Side-chain swaps in a minibinder against an Alba-like protein

The target was the DNA/RNA-binding protein Alba-like domain-containing protein of Ichthyophthirius multifiliis.

Target sequence: MSEQQQNQRQQHNSSTINVSRTTTSRTIQTRIKGALNHHEKVTVSGIGSAVENVVQSVAELQQKKLVVIAKTTTNLANQQSQRQSHQLLVELTRGEEFKLGGNQQQEQN

Starting minibinder, 74 residues: SNSALAYALYILIMQIVEEIQEIKKHEKENGELDEEEEERLESAVYVLKVLLKMRESGDPEAVEIINAVLKEVQ

Modelled complex:
């Protein structure tokens, strides 16, 4: 009988991905898909100029039906500078074309 | 050529527009916004402008909706 607890390892079924202005849409999409393999809900966040990258990547995934846009939130984020930055948060769930375990097993053929 | 984003952008636009309209309704009823509401409105407007730029050659309906909301915020 193992006492190690797997328990709360379910990671609460949510995850947040913070996007920078230099993160490419492809990288963002790959991270979203990877996170959705482990979590039922993934939030993608971008601040200031990164907002466009969030929108672009989410829209492309939604067009492919890989995600569903569940909720959108905006905030005025106060960074360590005196300059405030606008933040967009988009909550995503798996879309109808999403394939769990999208990491391909090695195929011999 | 790159018209394939319309539905996703439309969903995002409508969610932000709904938030802005709720804030504007509250302002009309109370005569002012509190600090948190002002901050949310400012950020929602910023995001709508981003969406408009991304839709510059996109769905005319989405552009019209965004422009109408932005005019009302003035």
């Amino acid at each position: 009988m193992s006492e190690q607890q797997q328990n709360q390892r379910q990671q609460h079924n949510s995850s947040t991905i913070n996007v920078s202005r230099t993160t490419t849409s492809r990288t963002i999409q790959t991270r979203i898909k990877g996170a959705l393999n482990h979590h039922e809900k993934v939030t993608v966040s971008g601040i200031g100029s990164a907002v466009e990258n969030v929108v672009q990547s989410v829209a492309e995934l939604q067009q492919k039906k890989l995600v569903v846009i569940a909720k959108t939130t905006t905030n005025l984020a106060n960074q360590q500078s005196q300059r405030q930055s606008h933040q967009l948060l988009v909550e995503l769930t798996r879309g109808e074309e999403f394939k769990l375990g999208g990491n391909q097993q090695q195929e011999q053929n | 050529s790159n018209s394939a984003l319309a539905y996703a952008l439309y969903i995002l636009i409508m969610q932000i527009v709904e938030e802005i309209q709720e804030i504007k309704k509250h302002e009309k009823e109370n005569g002012e916004l509190d600090e948190e509401e002002e901050e949310r409105l400012e950020s929602a407007v910023y995001v709508l402008k981003v969406l408009l730029k991304m839709r510059e050659s996109g769905d005319p309906e989405a552009v019209e909706i965004i422009n109408a909301v932005l005019k009302e915020v003035q």

The site on the target combined a helical face, from Val51 to Gln63, with strands carrying Ile69 to Leu76 and His86 to Val90. The binder laid its first two helices across it. All structures and outcomes here were computed, with no affinity measurements behind them. Each round began from the running best, and only improvements were carried forward.

Round 1 made Leu12Met in the binder's first helix, where leucine rested against target Ile69 and Val90. Predicted binding was stronger than in the starting design, and the swap was kept. Methionine left Ile69, held Val90 and reached target Val55, Val58 and Thr72. Its flexible chain probably fitted better between the target's helix and strands.

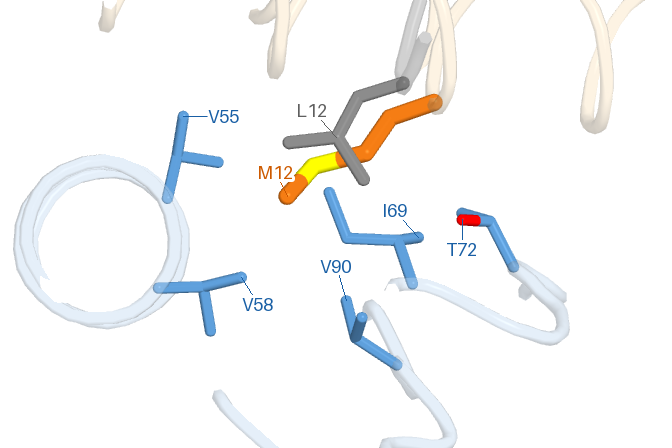
Leu12Met, with the old side chain gray, the new one orange, and target Val55, Val58, Ile69, Thr72 and Val90 blue. Here and below, any dashes link polar atoms that lie close in one sampled model; the text follows the consensus of the predictions, so the two can differ.

Round 2 tried Glu19Gln/Tyr46Phe. Binder Glu19, in the first helix, hydrogen-bonded to the side chain and backbone of target Thr74, while Tyr46, in the second, lay against target His86. According to the prediction, the variant bound about as well as the running best. Glutamine kept the side-chain bond and phenylalanine the His86 contact, suggesting that neither the charge nor the hydroxyl was essential.

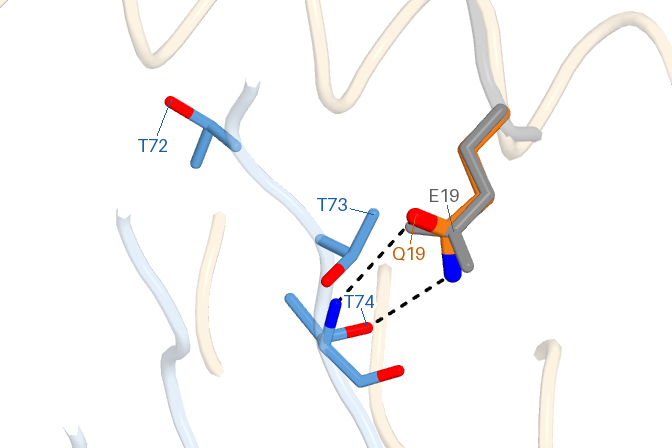
Glu19Gln beside target Thr72, Thr73 and Thr74.

Round 3 made Met54Arg in the binder's second helix, where methionine covered target Glu52 and Val55. Once it was made, the modelled interaction was undermined. Arginine traded both contacts for a hydrogen bond to target Gln56, which apparently did not repay the lost packing.

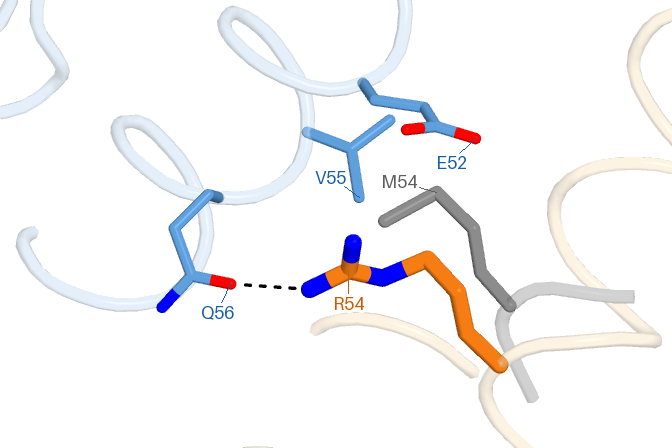
Met54Arg with target Glu52, Val55 and Gln56.

Round 4 tried Tyr7Met/Ile11Gln in the first helix, where tyrosine touched target Gln62 and isoleucine touched target Ile69. The pair did essentially nothing to predicted binding. Methionine only grazed Gln62, but glutamine hydrogen-bonded to it and still leaned on Ile69, so loss and gain may have cancelled.

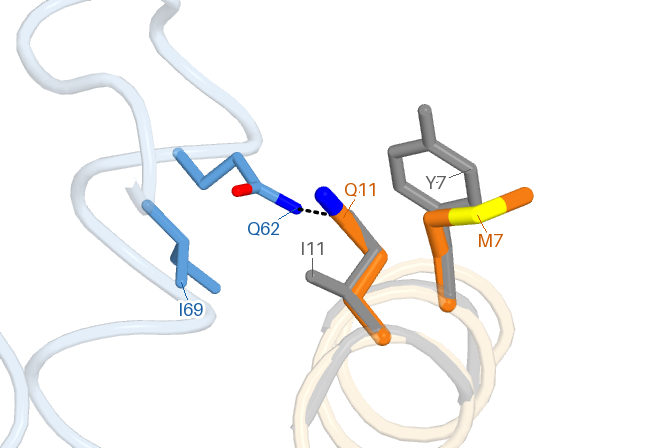
Tyr7Met/Ile11Gln with target Gln62 and Ile69.

Round 5 tried Met12Tyr/Tyr46Gln, replacing the methionine among target Val55, Val58, Thr72 and Val90 and the tyrosine on target His86. The computed verdict was a far worse binder. The new tyrosine kept methionine's partners and added target Ile69, and glutamine stayed on His86, but binder Glu42 lost its His86 contact and binder Ser43 its hydrogen bond there. A rigid ring may have crowded position 12, although neither swap was isolated.

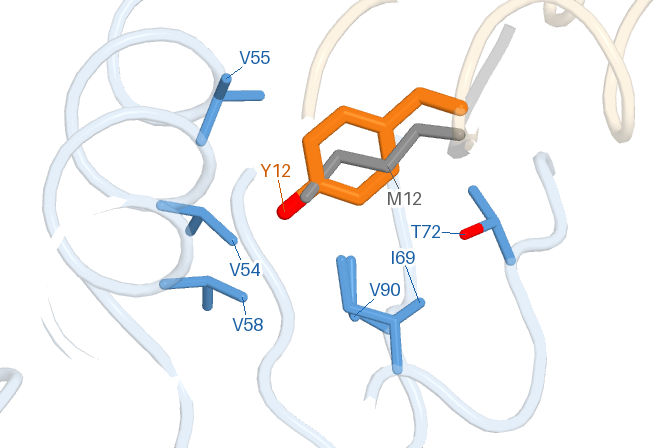
Met12Tyr among target Val55, Val58, Ile69, Thr72 and Val90.

Round 6 made Arg40Gln in the second helix, where arginine only brushed target Thr74. Against the running best, predicted binding was about equivalent. Glutamine hydrogen-bonded to the backbone and side chain of Thr74. Such bonds replace bonds to water, which may explain why they brought no clear gain.

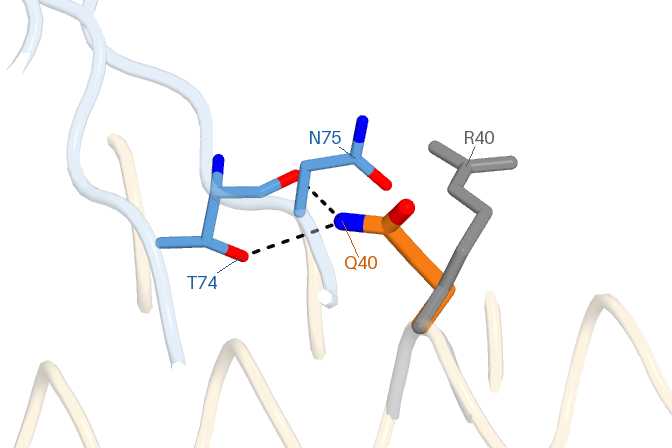
Arg40Gln near target Thr74 and Asn75.

Round 7 tried Tyr46Lys/Leu51Ala in the second helix, where tyrosine met target His86 and leucine lightly touched target Val51 and Val55. According to the prediction, this variant bound far worse than the running best. It could not be placed reliably, so its contacts offered no explanation. The leucine may have supported the binder's own fold, but either swap could have been responsible.

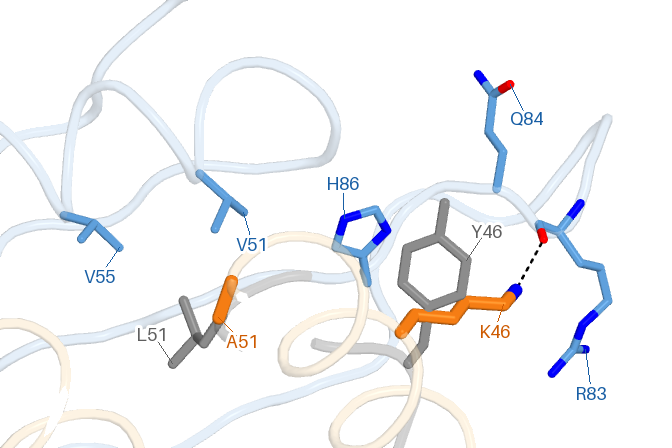
Tyr46Lys/Leu51Ala with target Val51, Val55, Arg83, Gln84 and His86.

Round 8 made Gln15Trp in the first helix. Glutamine lay along target Lys71 and Thr72, hydrogen-bonding to the Thr72 side chain and the backbone of target Ala70 and Thr72. After the swap, the modelled interaction was roughly preserved. Tryptophan lost those bonds but covered all three residues, so broad packing probably compensated.

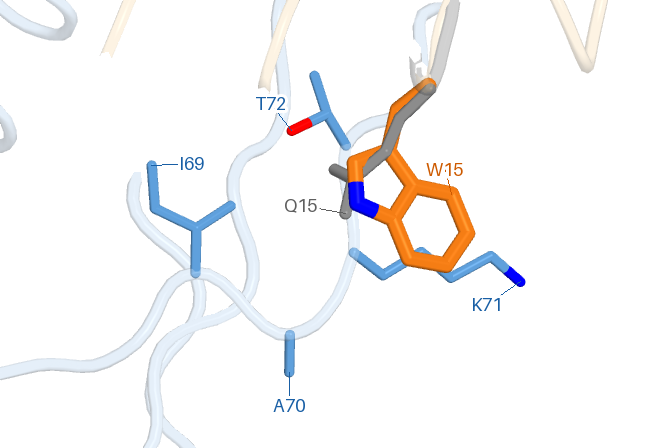
Gln15Trp along target Ile69, Ala70, Lys71 and Thr72.

Round 9 tried Val50Trp/Met54Tyr in the second helix, where both residues touched target Glu52 and methionine also met target Val55. The effect was to reduce predicted binding greatly. Tryptophan contacted target Val51 and tyrosine kept only Glu52, while binder Leu9 and Val47 lost target Val55 and Leu88, respectively. Together the rings may have propped the surfaces apart.

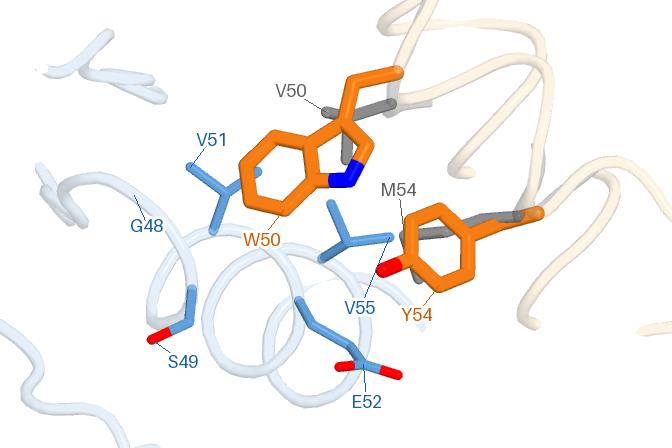
Val50Trp/Met54Tyr with target Gly48, Ser49, Val51, Glu52 and Val55.

Round 10 tried Ser43Asp/Leu51Ile in the second helix. Serine nestled against target Asn75, Leu76 and His86, hydrogen-bonding to His86 and the Asn75 backbone, and leucine skimmed target Val51 and Val55. The prediction marked this a far worse binder. The pose changed, leaving aspartate in faint contact with target Gln84, Ser85 and His86 and isoleucine without a consistent partner. A larger, charged group probably suited serine's niche poorly, though the isoleucine may also have contributed.

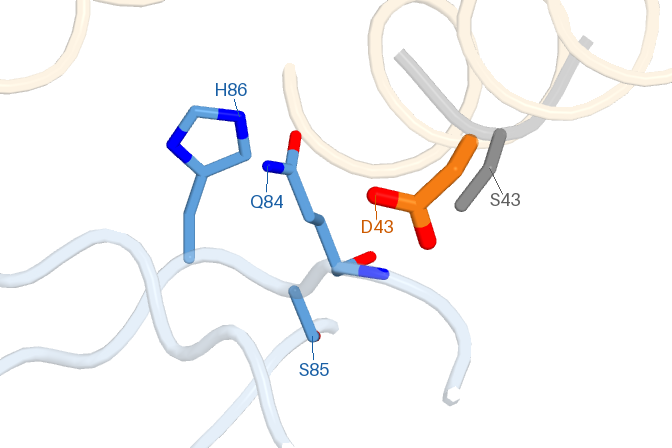
Ser43Asp near target Gln84, Ser85 and His86, with the old binder laid onto the new pose.

Round 11 made Ile11Ala in the first helix, where isoleucine pressed on target Ile69. With this swap, the modelled interaction was weakened. Alanine scarcely reached Ile69. Since glutamine had kept that contact in round 4, reach seemed to matter more here than strictly nonpolar chemistry.

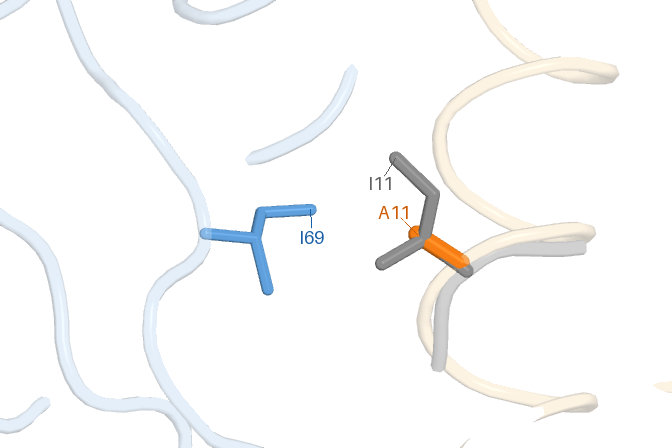
Ile11Ala opposite target Ile69.

Round 12 tried Gln15Leu/Arg40Met, replacing the glutamine bonded to target Ala70 and Thr72 and the arginine grazing target Thr74. The pair reduced predicted binding relative to the running best. Leucine lay on target Lys71 and Thr72 without hydrogen bonds, methionine hardly met target Thr74 and Asn75, and binder Ile16 lost Thr72. Unlike tryptophan, leucine perhaps offered too little surface to repay the bonds, though it was not tested alone.

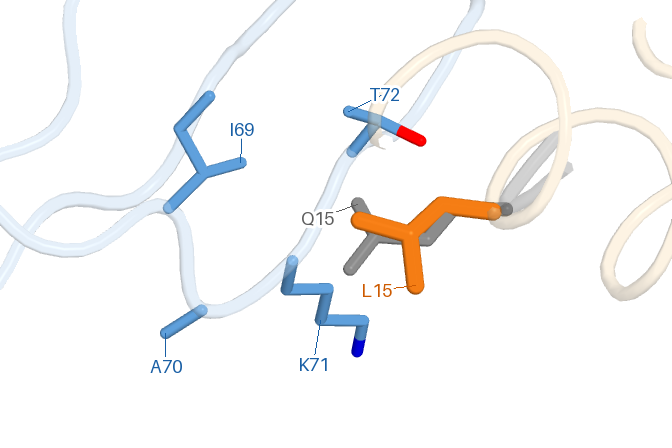
Gln15Leu along target Ile69, Ala70, Lys71 and Thr72.

Round 13 made Tyr46Arg, replacing the second-helix ring on target His86. The computed result was a roughly neutral change. Arginine still lay against His86, although binder Glu42 lost its contact and binder Ser43 its hydrogen bond there. A ring therefore seemed optional, and those same losses probably did not explain round 5 by themselves.

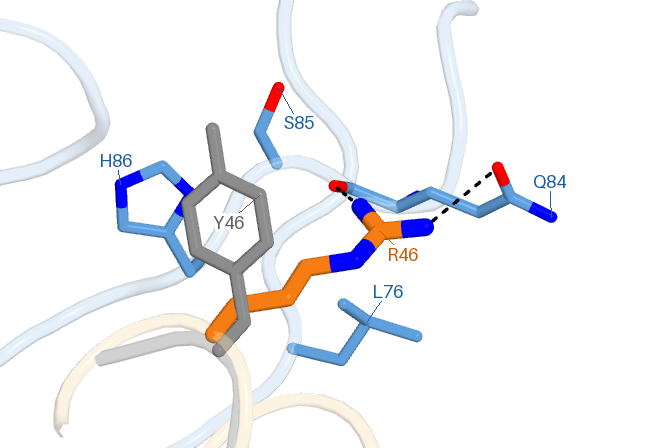
Tyr46Arg with target Leu76, Gln84, Ser85 and His86.

Round 14 tried Ala8Trp/Tyr46Leu, where the first-helix alanine sat against target Ala59 and tyrosine against target His86. The pair sharply reduced predicted binding. No dependable pose emerged from which to read contacts. Because position 46 had tolerated other residues, crowding at position 8 was a plausible but unproven cause.

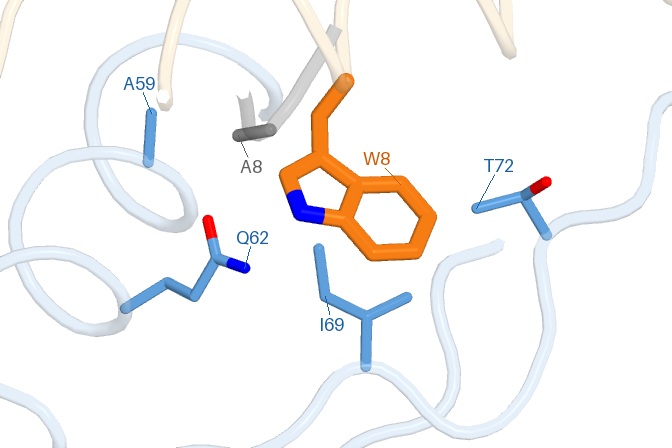
Ala8Trp with target Ala59, Gln62, Ile69 and Thr72.

Round 15 made Gly58Val in the binder's second helix, where glycine had no lasting contact with the target. The prediction marked this a better binder, and the swap joined Leu12Met in the running best. Valine had no lasting contact either, so the interface did not explain the gain. Replacing a flexible glycine may have steadied the helix.

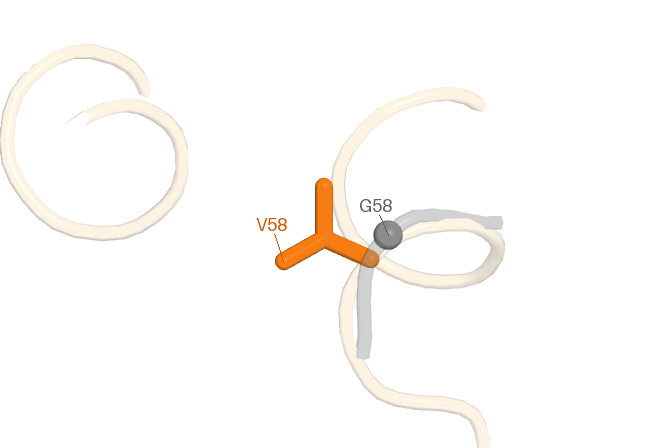
Gly58Val, with no target residue close enough to be drawn.

Round 16 tried Glu39Gly/Arg40Gln in the second helix, where glutamate rested on target Leu76 and arginine brushed target Thr74. Against the running best, predicted binding was stronger, and both swaps were kept. Each new residue only grazed the old one's partner, while binder Glu19 gained a hydrogen bond to the Thr74 backbone in this comparison. Arg40Gln alone had been neutral, so the glycine or the combination probably helped, perhaps by letting the helices settle differently.

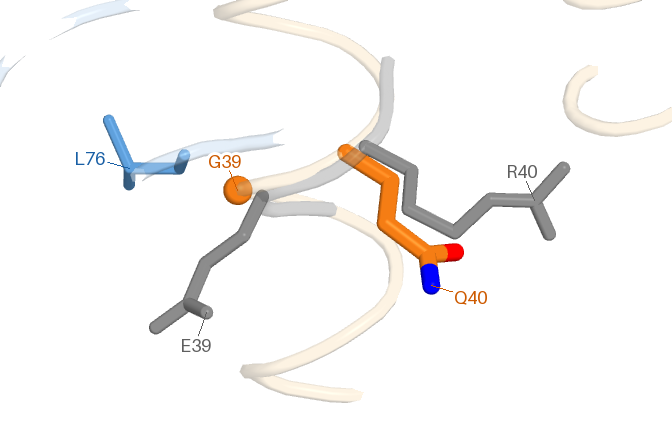
Glu39Gly/Arg40Gln near target Leu76.

The best design overall carried Leu12Met/Glu39Gly/Arg40Gln/Gly58Val. It was predicted to bind far better than the start, with a confidently modelled interface.

Final sequence: SNSALAYALYIMIMQIVEEIQEIKKHEKENGELDEEEEGQLESAVYVLKVLLKMRESVDPEAVEIINAVLKEVQ

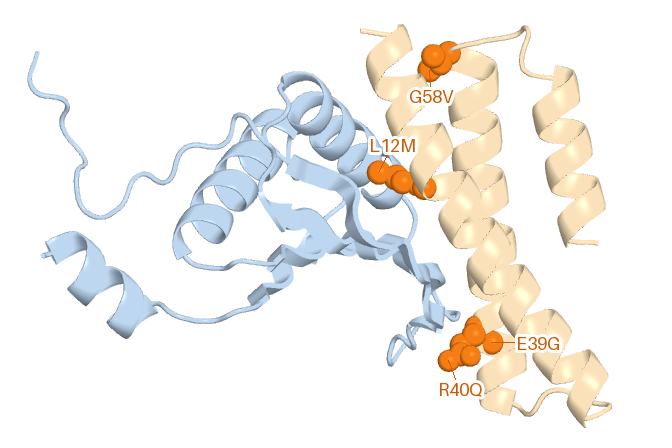
The final complex, with the target pale blue, the binder pale orange and side chains that differ from the start as orange spheres.

Toward the target's helix and neighboring nonpolar surface, the predictions favored flexible methionines at binder positions 12 and 54, enough length at 11 to reach target Ile69, and probably a small residue at 8. Along the target's strands, they favored hydrogen bonding or broad packing at binder position 15, a polar partner for target Thr74 at 19, and probably serine at 43, while 46 accepted a ring or arginine against target His86. They also favored valine at binder position 58 and glycine at 39 paired with glutamine at 40, despite little direct contact. They disfavored alanine at 11 and arginine at 54 and, on the evidence of paired swaps only, bulky rings at 8, 12, 50 and 54, leucine at 15, aspartate at 43 and replacement of binder Leu51.